The starting design is a helical minibinder of 71 residues that lays its second helix against the group-specific protein of Paenibacillus. All structures and binding effects described here are computed; none is measured.

Target: MFHPTIFDNLKVALENIIYDLDNLDSQVLVTGREDILNMADMSRSISIMFEPVPAEGISAEVCLQASLKDLAAELLETPGEEPGCHLTLRFYIQICEEKQTCSAIEKLLYDIWNLHLPPVQILSHHFGDAPGIVNNKIEIAFPQQINENNMSDLPDMVEHMLITIKKLAPFSKA

Starting design: MSKKEILEKLLKNRDKIEKFVAEFKDKGVSREKIASGIIAFYMVIEVGSEYMSDEELEEEALRWFIRVVSQ

On the binder's helix 2, I39 sits among target P4, L68, L71, A72 and L75, while M43 lies against target L37, R44 and L71. Binder E46 forms a salt bridge with target R44, close to the like charge of target D8. Helix 1 meets the target's N-terminal end, and W64 of helix 3 covers target M39 and M42. This is the first working design, and a candidate replaces it only by improving on it.

I39L/A40F/E46W/W64K yields a binder predicted to grip the target far less firmly than the working design. No reliable pose emerges. The substitutions reshape two nonpolar contacts, remove the salt bridge and put a charge beside the target's methionines, so blame cannot be assigned to any one.

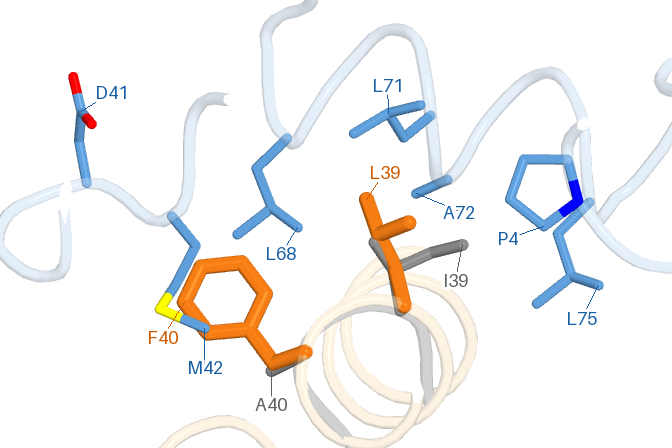
I39L and A40F, laid onto the earlier design's pose near target M42, L68 and L75, with old side chains gray, new ones orange and target residues blue. Dashes in these pictures mark polar contacts in a single prediction; the discussion ignores those that don't recur across predictions.

Modelling suggests that I39F greatly hinders recognition of the target. The isoleucine fits among the target's helical leucines, whereas the phenylalanine candidate cannot be placed with confidence. The ring is probably too bulky for this site.

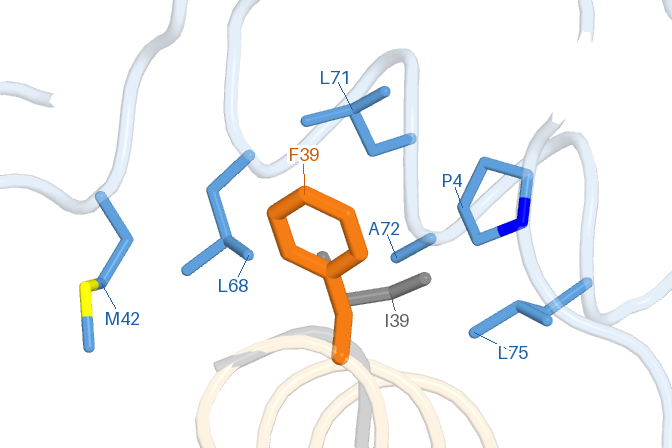
I39F among target P4, L68, L71, A72 and L75.

For A35M, the predicted verdict is strong destabilization of binding. The helix 2 alanine rests against target A72 and L76. With methionine the pose becomes uncertain, perhaps because the helices approach too closely for a long side chain.

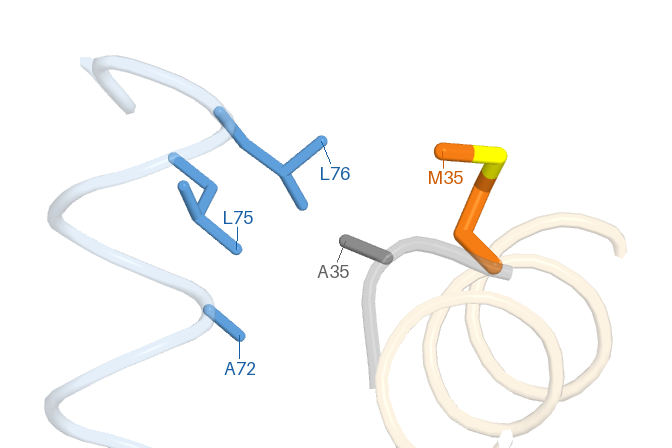
A35M beside target A72, L75 and L76.

Introduced into the working design, S36E/V47A produces no net change in predicted binding and is not kept. Glutamate extends the serine's contact with target L68 to A72, and alanine still touches target L37. Both substitutions may be neutral, or their effects may cancel.

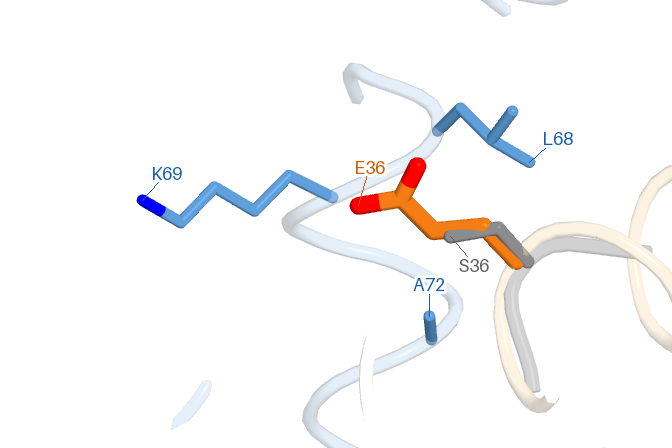
S36E beside target L68, K69 and A72.

I39V/Y42L/M43L/V68I yields a binder expected to hold the target more firmly, and it becomes the working design. Binder V39 keeps its helical partners but leaves target P4, and binder L42 stays on target H3. Binder L43 trades target L71 for M42, while I68 settles against target M42 and L68, which valine only grazes. A better nonpolar fit is plausible, though no single substitution can be credited.

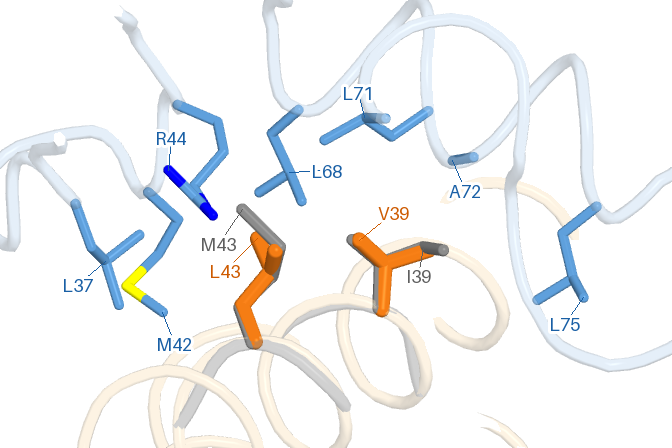
I39V and M43L with target L37, M42, R44, L68 and L71.

The model indicates that R31Y severely impairs recognition. The helix 2 arginine skims target L76 and T78, and tyrosine skims only L76. Elsewhere, binder I68 loses target M42. These small changes do not readily explain so large a loss.

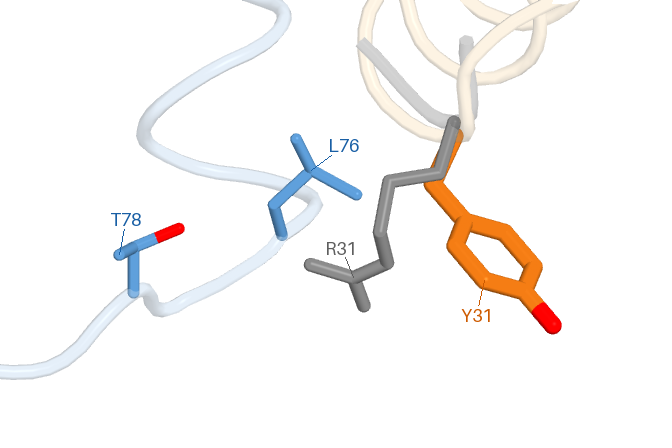
R31Y near target L76 and T78.

L42S is computed to be neutral for binding, so leucine stays. Serine keeps the contact with target H3 and adds a hydrogen bond to it, amid small packing shifts elsewhere. This loop-facing position apparently accepts a small polar group as readily as an aliphatic one.

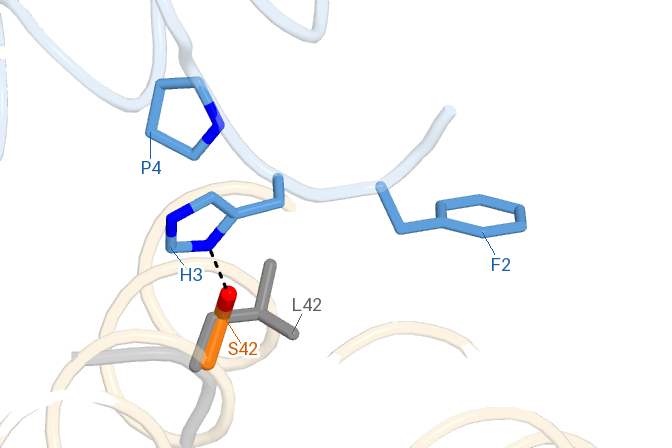
L42S beside target F2, H3 and P4.

E32I/E46Q produces a large loss in predicted binding. Isoleucine adds target A72 to the existing contact with target L76, but glutamine gives up the salt bridge and scarcely reaches target R44 or D8. Losing either negative charge could be responsible.

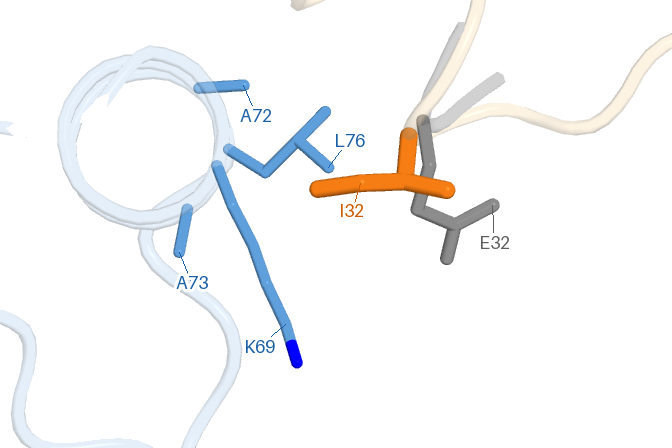
E32I near target K69, A72, A73 and L76.

S36E alone yields a binder predicted to grip more firmly than the working design, and it is carried forward. Glutamate again spans target L68 and A72, and nearby target K69 may favor its charge. Its earlier neutral showing could reflect a cost of V47A or the different surrounding sequence.

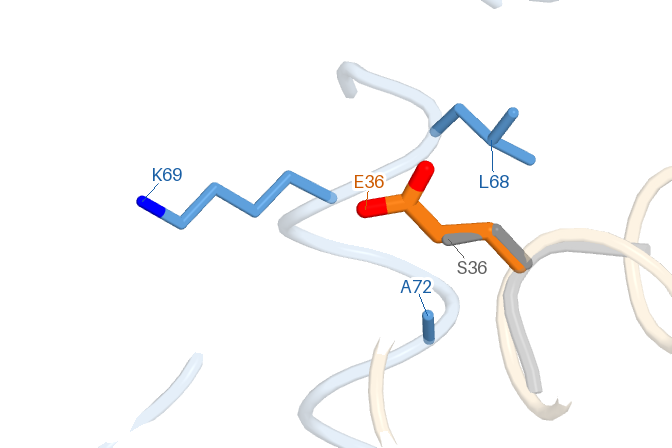
S36E with target L68, K69 and A72.

Modelling suggests that G48L/W64H enhances recognition, and both substitutions are kept. Leucine reaches target M39 from a helix 2 position that had no stable contact, while histidine preserves the tryptophan's contacts with target M39 and M42. Binder R67 now hydrogen-bonds to the backbone of target M39 and A40. Closer engagement of this loop seems to outweigh the accompanying loss of the binder's E46 salt bridge.

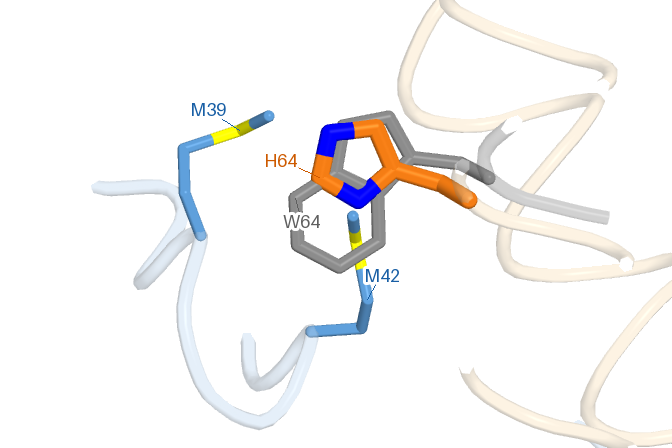
W64H against target M39 and M42.

The computed verdict on K3S/A40V/L42W/R67I is that it strongly destabilizes binding. Valine adds target L68 to its contact with target M42, but serine has no lasting partner and tryptophan only brushes the target's N-terminus. Isoleucine cannot supply the arginine's hydrogen bonds to the target backbone, a likely cost among several.

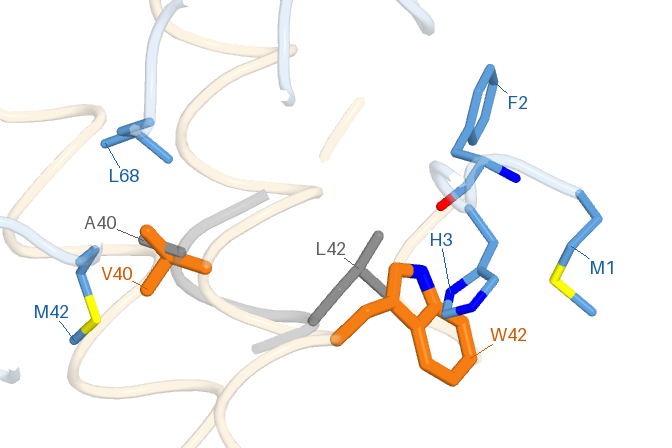
A40V and L42W with target M1, F2, H3, M42 and L68.

Introduced into the working design, E36H/H64M brings a steep drop in predicted binding. Binder H36 touches target L68, K69 and A72 as glutamate does, but offers the lysine no negative charge. Binder M64 keeps target M42 and loses M39. Either change could account for the drop.

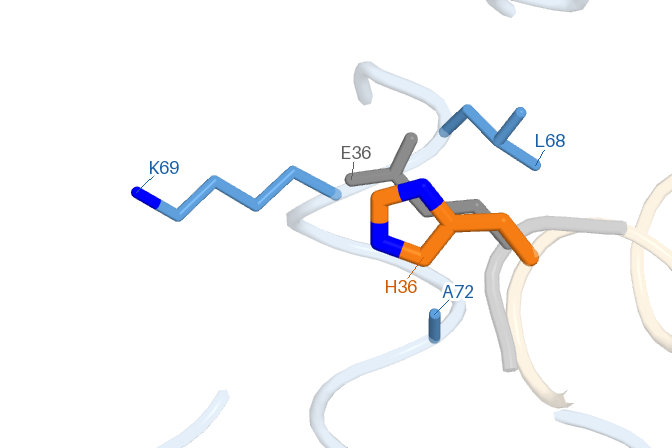
E36H beside target L68, K69 and A72.

I17L/I38T yields a binder expected to grip about as firmly as the working design, which stands. Leucine gives helix 1 a new contact with target M1, threonine retains target L75, and binder R31 gains a hydrogen bond to the backbone of target L76. The additions bring no evident net benefit.

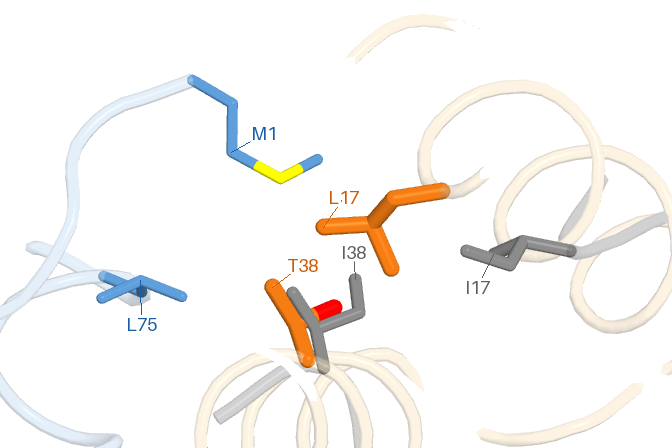
I38T and I17L with target L75 and M1.

In the model, I6R/I17L leaves recognition essentially unchanged and is not adopted. Arginine loses the isoleucine's contact with target H3, while binder L17 and R14 pick up target M1. Helix 1 may simply be exchanging one peripheral contact for others.

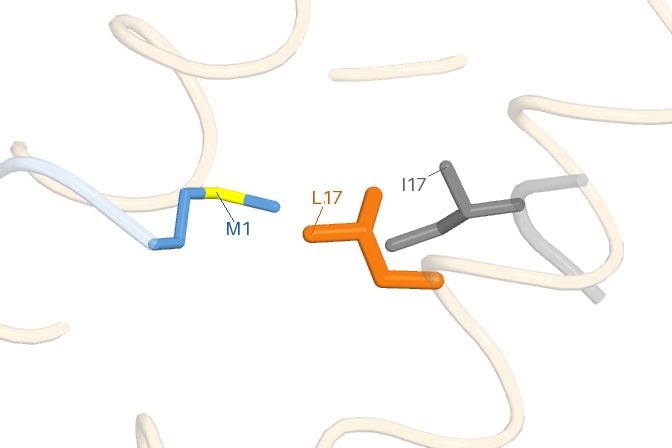
I17L beside target M1.

L7A/R31M/L43I/I68A is predicted to be highly destabilizing for binding. The alanines withdraw from target F2 and largely from target L68, binder I43 loses target R44, and methionine only grazes target L76. The hydrogen bonds from binder R67 also vanish, so the damage may be spread across the interface.

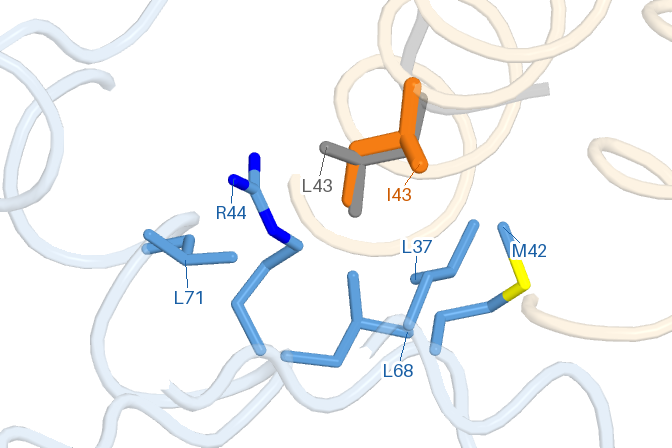
L43I among target L37, M42, R44, L68 and L71.

E36R/V39L/E46D/R67K produces a large loss in computed binding, with no dependable pose to inspect. Reversing the charge beside target K69 and enlarging binder residue 39 are plausible causes, but neither is isolated.

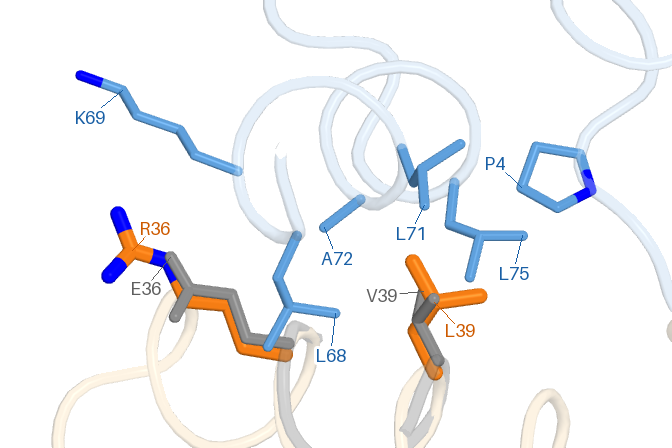
V39L and E36R near target L68, K69, L71, A72 and L75.

The best design overall carries S36E/I39V/Y42L/M43L/G48L/W64H/V68I. Its interface is modelled with confidence, and it is predicted to bind far better than the start.

Final design: MSKKEILEKLLKNRDKIEKFVAEFKDKGVSREKIAEGIVAFLLVIEVLSEYMSDEELEEEALRHFIRIVSQ

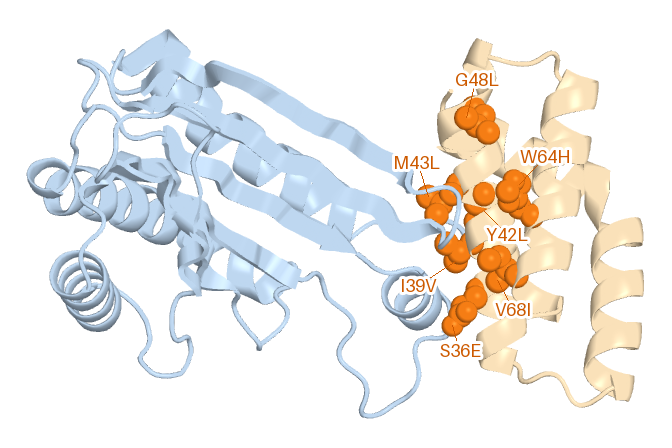
The whole final complex, with the target pale blue, the binder pale orange and side chains that differ from the start as orange spheres.

The predictions favor a binder whose helix 2 presents a closely fitted nonpolar face. Compact residues at binder positions 35 and 39, alanine and valine here, suit the target helix from L68 to L76, and leucine at 43 suits target L37, M42 and R44. Glutamate at binder position 36, beside target K69, is the only substitution to bring a predicted gain alone. Around target M39 and M42, the favored combination is binder L48 and H64, with R67 bonding to the loop backbone and I68 resting on nearby target L68.

Positions facing the target's N-terminus appear more forgiving, and binder position 42 takes leucine or serine. The changes to avoid are bulky side chains at binder positions 35 and 39 and tyrosine at 31. On the weaker evidence of combined substitutions, the predictions also discourage removing the binder's glutamates at 32, 36 and 46, replacing R67, or trimming L7 and I68 to alanine.